The target is a KTSC domain-containing protein from Winslowiella.

Target sequence: MKRRSVNSSKIHTVAYDMENKLLEIEFQQRDIYRYQQVPLTVFHLLMAAESKGQFFAENIRHHYPANRIG

Starting minibinder: MSEIRLSESARRYAREVVDELLEHLPENAEEVLRSASREERVRKVIFVLGGDYSISEEELERLLSELGNPRLARRFEAFARAVLEELRRRQ

Predicted complex (target, then binder):
């Protein structure tokens, strides 16, 4: 799983595992959440988004099973 | 005539995607460019972006199903067009 730094006021890094459809988001507060069943297309849209925090809030936060892992 | 406007972030990421396609999957990039119509090329870019850079008809229907939200589908199409435009610029 490759972890990438992003330019966002809310999100510090993003990592995606294509095989298992897992999206990991590390927030600027350094907590890390794992989102399950996230399609690769949604990951691409997050990476392309002008406001990644807004995209996350609208399209990811409450749309996929999630748990804190750090 | 109105046109779809993409953010600078989306254009930058599209360039990164094309870099990876040309470096690691040049045969898929060639197949996209070889397609007869713009709509078919955009659909093949959607395949490549959604299916681990693989192209198959079964995966297209799966990807469209996964994007069931029409607003997200339109955004993904716009992004796929930006990827196609960048790929063509490098030819």
């Amino acid at each position: 799983m490759k972890r990438r730094s992003v330019n966002s006021s809310k999100i510090h890094t993003v990592a995606y595992d294509m095989e298992n459809k897992l999206l990991e988001i590390e927030f600027q507060q350094r907590d890390i959440y794992r989102y399950q069943q996230v399609p690769l297309t949604v990951f691409h849209l997050l990476m392309a988004a002008e406001s990644k925090g807004q995209f996350f809030a609208e399209n990811i936060r409450h749309h996929y099973p999630a748990n804190r892992i750090g | 005539m109105s046109e779809i406007r993409l953010s600078e972030s989306a254009r930058r990421y599209a360039r990164e995607v094309v870099d990876e396609l040309l470096e690691h999957l040049p045969e898929n990039a060639e197949e996209v460019l070889r397609s007869a119509s713009r709509e078919e090329r955009v659909r093949k870019v959607i395949f490549v972006l959604g299916g681990d850079y693989s192209i198959s008809e079964e995966e297209l229907e799966r990807l469209l199903s996964e994007l069931g939200n029409p607003r997200l589908a339109r955004r993904f199409e716009a992004f796929a067009r930006a990827v196609l435009e960048e790929l063509r610029r490098r030819q």

Every structure and every effect on binding described here comes from computation, not experiment.

Trial 1. Binder Y13 hydrogen-bonds to target H44 and packs against H44, M47 and A48. Binder E66 forms a salt bridge with target K21 and rests on P39. What is Y13S+E66R likely to do to binding?

Prediction: Likely diminish it greatly. No reliable bound arrangement emerges. Serine probably cannot cover the ring's surface, and arginine may repel target K21. The starting design remains the template, the best design so far, on which the next changes are made.

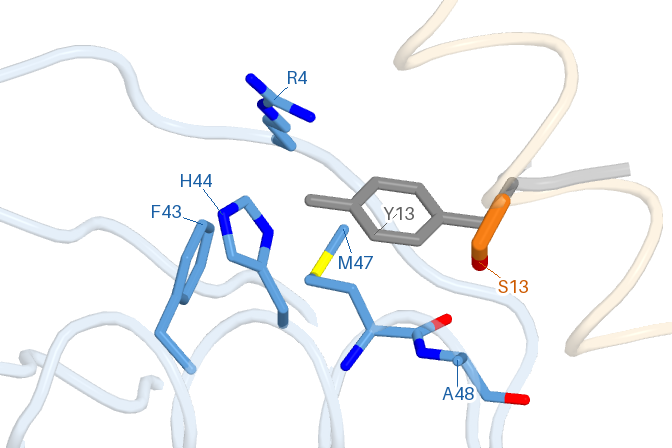
Y13S overlaid on the earlier pose near target H44, M47 and A48, with the old side chain gray, the new one orange and target residues blue. Dashes in these pictures mark polar contacts in a single prediction; the text counts only contacts that most of the models share.

Trial 2. Binder E8 has no lasting target contact, while F76, in helix 5, packs against target T41, H44 and L45. Is binding gained or reduced with E8R+F76L?

Prediction: Gained. L76 keeps target T41 and L45, and R8 grazes target E50. Binder E16 gains a salt bridge with target R4, while E66 leaves target P39. Leucine may fit more comfortably, or removing a negative charge near target E50 may help. Both changes enter the template.

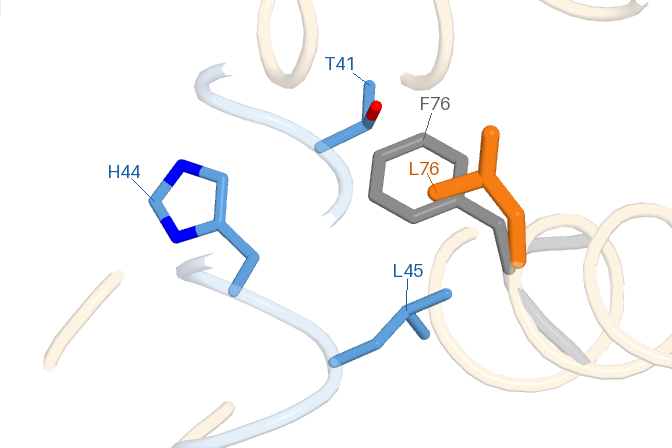
F76L beside target T41, H44 and L45.

Trial 3. Binder M1 makes no stable contact. S7 hydrogen-bonds to target E50 and packs on it; S9 also packs there and hydrogen-bonds to target K52 and the A49 backbone. In which direction, if any, does M1G+S7G+S9A move binding?

Prediction: Upward; binding improves. G1 stays out of contact, but binder G7, R8, A9 and A10 now all hydrogen-bond to target E50 through their backbones. The first turn of a helix has free NH groups suited to a carboxylate, and smaller side chains may let it settle there. All three changes are kept.

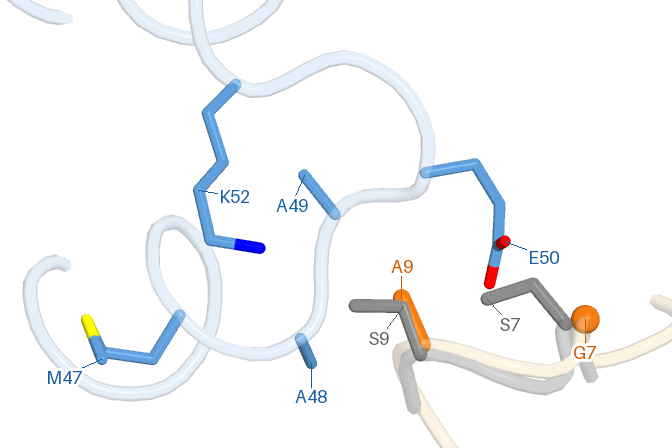
S7G and S9A near target A49, E50 and K52.

Trial 4. Binder L49 packs on target H44 and makes a backbone hydrogen bond to it. L72 lies against target L45, F55 and N59, and L76 against T41 and L45. True or false: L49T+L72I+L76V binds less tightly than the template?

Prediction: True, far less tightly. T49 only brushes target L40, and I72 and V76 hardly reach their former partners. All three side chains branch close to the backbone, which probably costs reach and suits helices less well. The template stands.

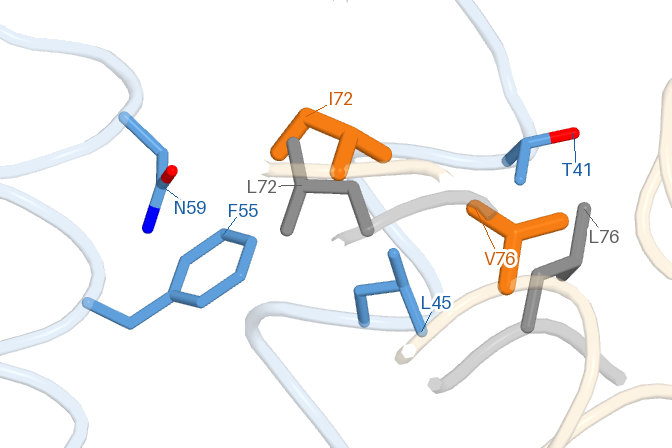
L72I and L76V facing target T41, L45, F55 and N59.

Trial 5. Binder L49 sits on target H44, L67 skims T41, V42 and L45, and L72 packs on L45, F55 and N59. How does L49Y+L67I+L72I look for binding?

Prediction: Poor; binding deteriorates sharply. Y49 keeps packing on target H44 and hydrogen-bonds to R4, but I72 retains only target L45, and binder G7 and A10 lose their bonds to target E50. Those distant losses suggest that the whole binder shifts. Nothing is kept.

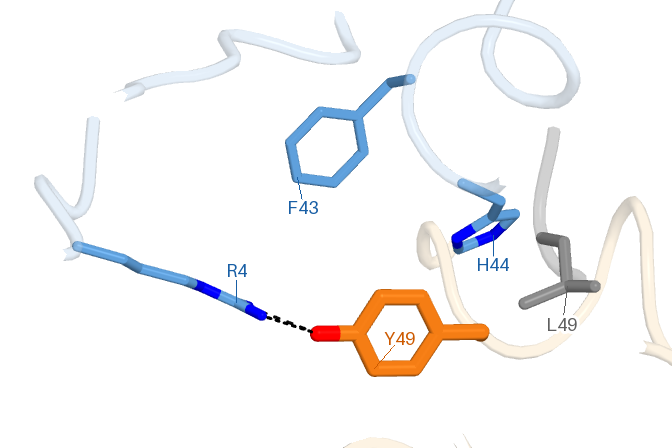
L49Y near target R4, F43 and H44, with the old binder overlaid on the new pose.

Trial 6. Binder G50 lies just within reach of target L40 and T41, and L72 covers target L45, F55 and N59. Will the target be bound less tightly after G50W+L72T?

Prediction: Yes, less tightly. W50 packs on target T41, while T72 trades its packing for a hydrogen bond to target N59. Lost nonpolar cover may outweigh both additions, though the bulky tryptophan could also be responsible. The template is unchanged.

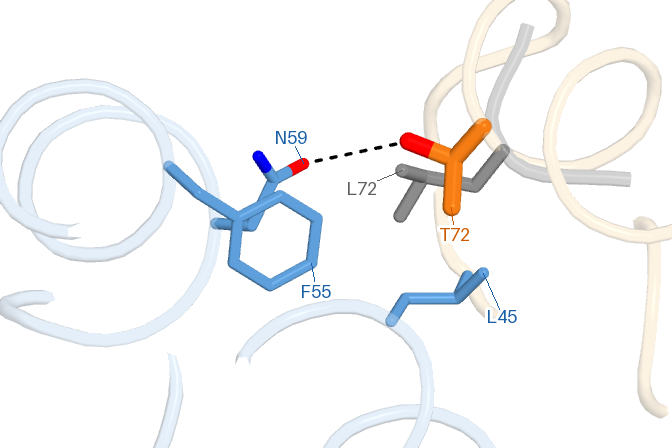
L72T beside target L45, F55 and N59.

Trial 7. The backbone of binder R8 bonds to target E50, Y13 engages H44, M47 and A48, and R75 lightly touches L45, A49 and F55. What is R8L+Y13L+R75K likely to do to binding?

Prediction: Likely diminish it severely. The model cannot place the binder with confidence. Leucine lacks tyrosine's flat ring and hydroxyl, a plausible cause, although two arginines are replaced as well. The variant is dropped.

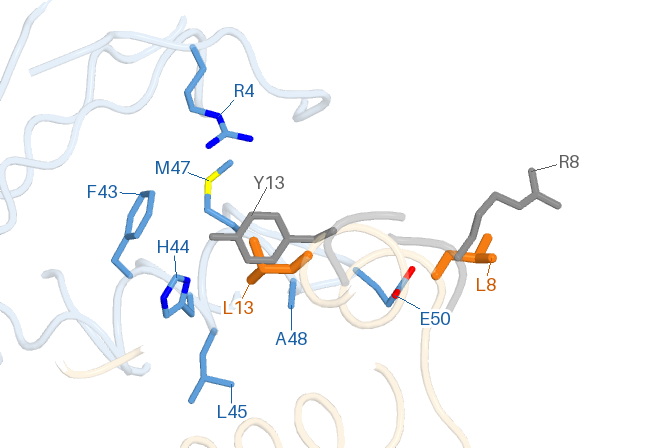
Y13L and R8L overlaid on the earlier pose near target H44, M47, A48 and E50.

Trial 8. Binder A9 packs on target E50 and bonds to it through the backbone. Y13 rests on target H44, M47 and A48, and R75 grazes L45, A49 and F55. Is binding gained or reduced with A9S+Y13S+R75I?

Prediction: Greatly reduced, again without a dependable pose. Serine at binder position 9 was compatible with docking in earlier designs, so suspicion falls more on Y13S, shared with trial 1. The template stays.

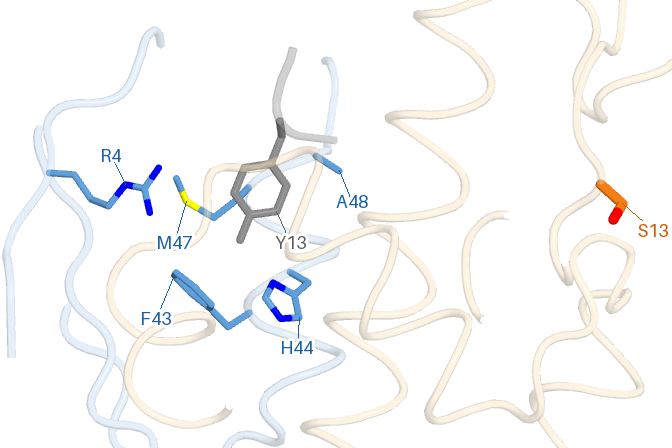
Y13S overlaid on the earlier pose beside target H44, M47 and A48.

Trial 9. Binder Y13 spans target H44, M47 and A48, G51 just reaches L40, and L67 skims T41, V42 and L45. Which way, if either, does binding go with Y13H+G51K+L67Q?

Prediction: Downward; binding deteriorates. H13 keeps the hydrogen bond to target H44 and packs on H44 and M47, but loses A48. Q67 hydrogen-bonds to target T41, and K51 remains marginal. A smaller polar ring seems to do part of tyrosine's job. These changes are set aside.

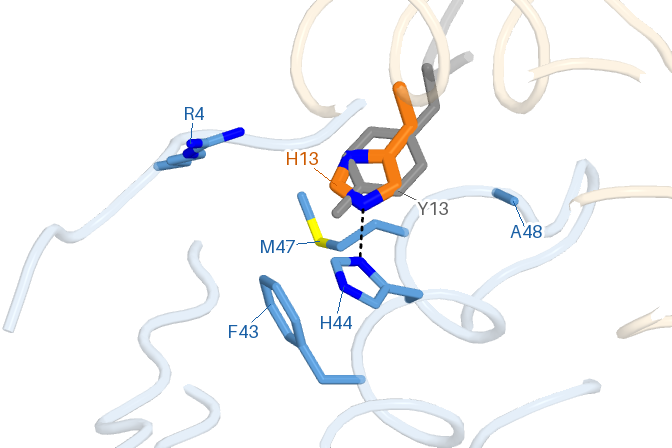
Y13H against target H44, M47 and A48.

Trial 10. Binder Y13 and L49 both pack on and hydrogen-bond to target H44, with Y13 also covering M47 and A48. True or false: Y13L+L49F binds less tightly than the template?

Prediction: True, by a wide margin, and no convincing complex forms. An aromatic ring at binder position 49 still allowed docking in trial 5, which makes losing Y13 the likelier cause. Neither change is kept.

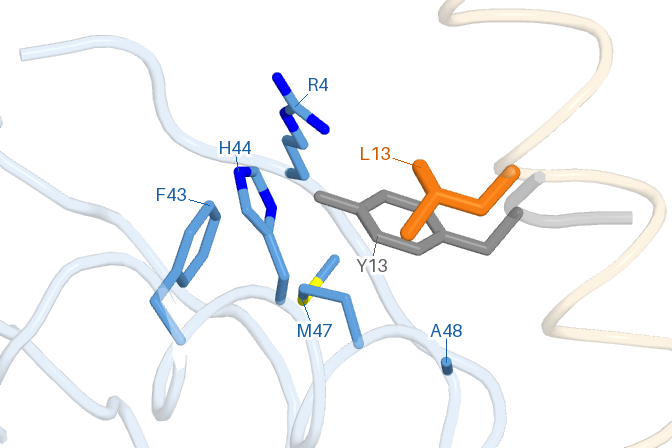
Y13L near target H44, M47 and A48.

Trial 11. Binder A9 nestles against target E50, and L72 against target L45, F55 and N59. How does A9L+L72F look for binding?

Prediction: Very poor. The binder's placement becomes uncertain, leaving no contacts to interpret. Both changes add bulk where the proteins already meet, so crowding at either site is plausible. The template holds.

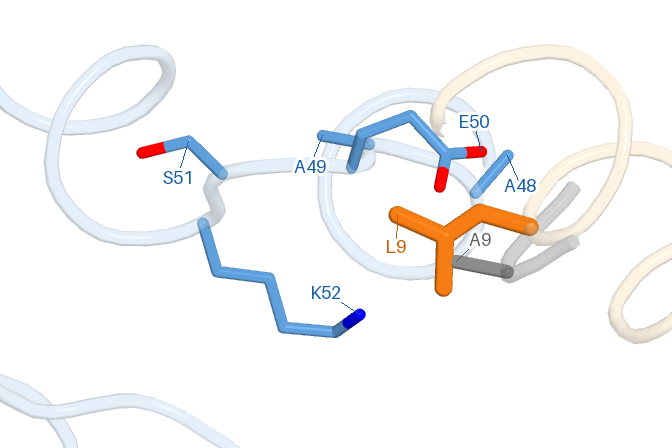
A9L overlaid on the earlier pose near target A49, E50 and K52.

Trial 12. Binder G7 and R8 make backbone hydrogen bonds to target E50, while N69, in a loop, has no regular partner on the target. Will the target be bound less tightly after G7R+R8Y+N69V?

Prediction: Yes, much less tightly, with no trustworthy pose. Arginine might seem a natural partner for glutamate, but a large side chain here may obstruct the backbone's approach to target E50. The other changes could contribute too, and all are discarded.

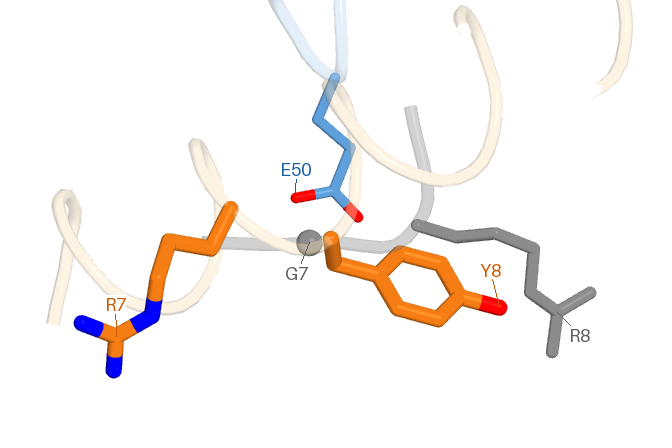
G7R and R8Y near target E50.

Trial 13. Binder A10 packs on target A48, shares a backbone-to-backbone hydrogen bond with it, and also bonds to E50. Y53 brushes target M18, and L72 packs on L45, F55 and N59. What is A10L+Y53F+L72Q likely to do to binding?

Prediction: Likely diminish it greatly. L10 retains only the bond to target A48, and F53 has no stable contact. Q72 engages target N59 but gives up L45 and F55. Crowding at the helix start and lost nonpolar packing may both matter. The template remains.

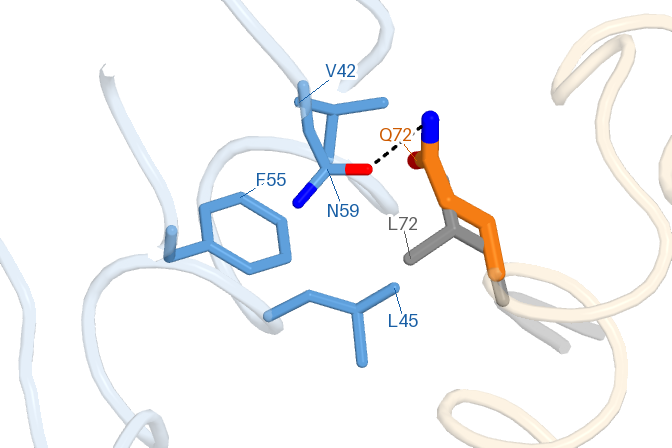
L72Q beside target L45, F55 and N59.

Trial 14. Binder K44 has no persistent target contact, G50 grazes target L40 and T41, and Y53 brushes M18. Is binding gained or reduced with K44R+G50A+Y53E?

Prediction: Gained. A50 still only grazes target L40 and T41, and neither R44 nor E53 holds a contact, so the contacts do not explain the gain. Alanine may steady binder helix 3 better than glycine. All three changes join the template.

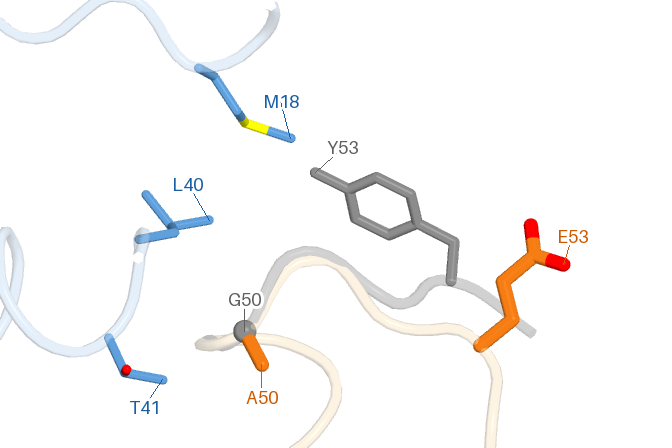
G50A and Y53E near target M18, L40 and T41.

Trial 15. Binder A9 packs on target E50 and bonds to it through the backbone. A50 lightly touches target L40 and T41, and L67 skims T41 and V42. In which direction, if any, does A9P+A50S+L67M move binding?

Prediction: Downward. P9 still packs on target E50, but binder positions 8, 9 and 10 all lose their bonds to it. S50 and M67 make only faint contacts. Proline has no backbone NH and probably disrupts this group of donors. The variant is not kept.

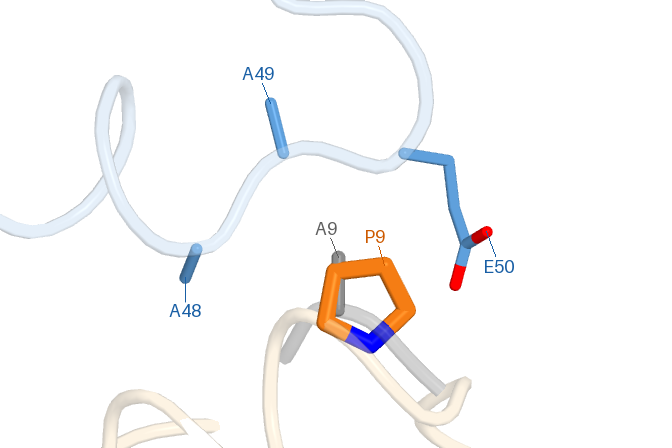
A9P beside target A48, A49 and E50.

Trial 16. Binder G7 bonds to target E50, L67 skims T41 and V42, and L76 packs on T41 and L45. True or false: G7L+L67I+L76R binds less tightly than the template?

Prediction: True, far less tightly. Binder positions 7, 8 and 9 lose their bonds to target E50, and A10 its bond to target A48. R76 scarcely reaches target L45, and I67 only grazes T41. Bulk at position 7 and charge on a nonpolar patch are both plausible causes. The template is retained.

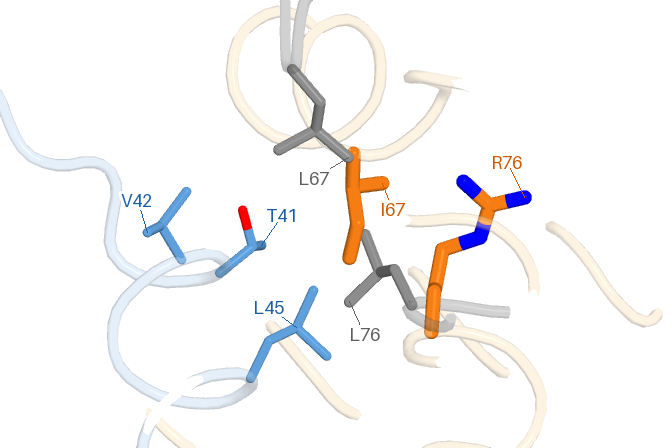
L76R and L67I near target T41, V42 and L45.

The best design is the template from trial 14, carrying M1G+S7G+E8R+S9A+K44R+G50A+Y53E+F76L. It is predicted to bind far better than the starting design, with a confidently modelled interface.

Final sequence: GSEIRLGRAARRYAREVVDELLEHLPENAEEVLRSASREERVRRVIFVLAGDESISEEELERLLSELGNPRLARRLEAFARAVLEELRRRQ

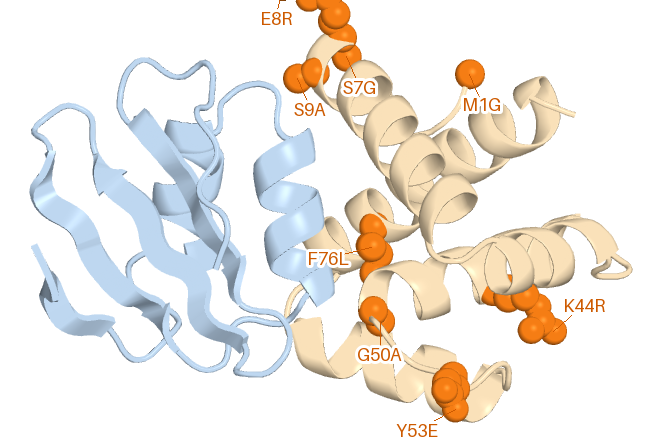
The final complex, with the target pale blue, the binder pale orange and side chains that differ from the start as orange spheres.

Since every trial combines changes, the lessons for single positions are inferences. The predictions favor a binder whose backbone at positions 7 to 10 cradles target E50, with small residues at 7, 9 and 10, and with A10 fitted against target A48. They favor tyrosine at binder position 13, covering target H44, M47 and A48 and hydrogen-bonding to H44. Binder L49 supports the same histidine, and E16 pairs with target R4.

Along binder helix 5, they favor leucine at 72, against target F55 and N59, and at 76, against target T41 and L45, while R75 and F79 pack on target F55 and A48 respectively. They disfavor bulk at binder positions 7, 9 and 10, proline at 9, serine or leucine at 13, and polar or beta-branched replacements for the two helix 5 leucines.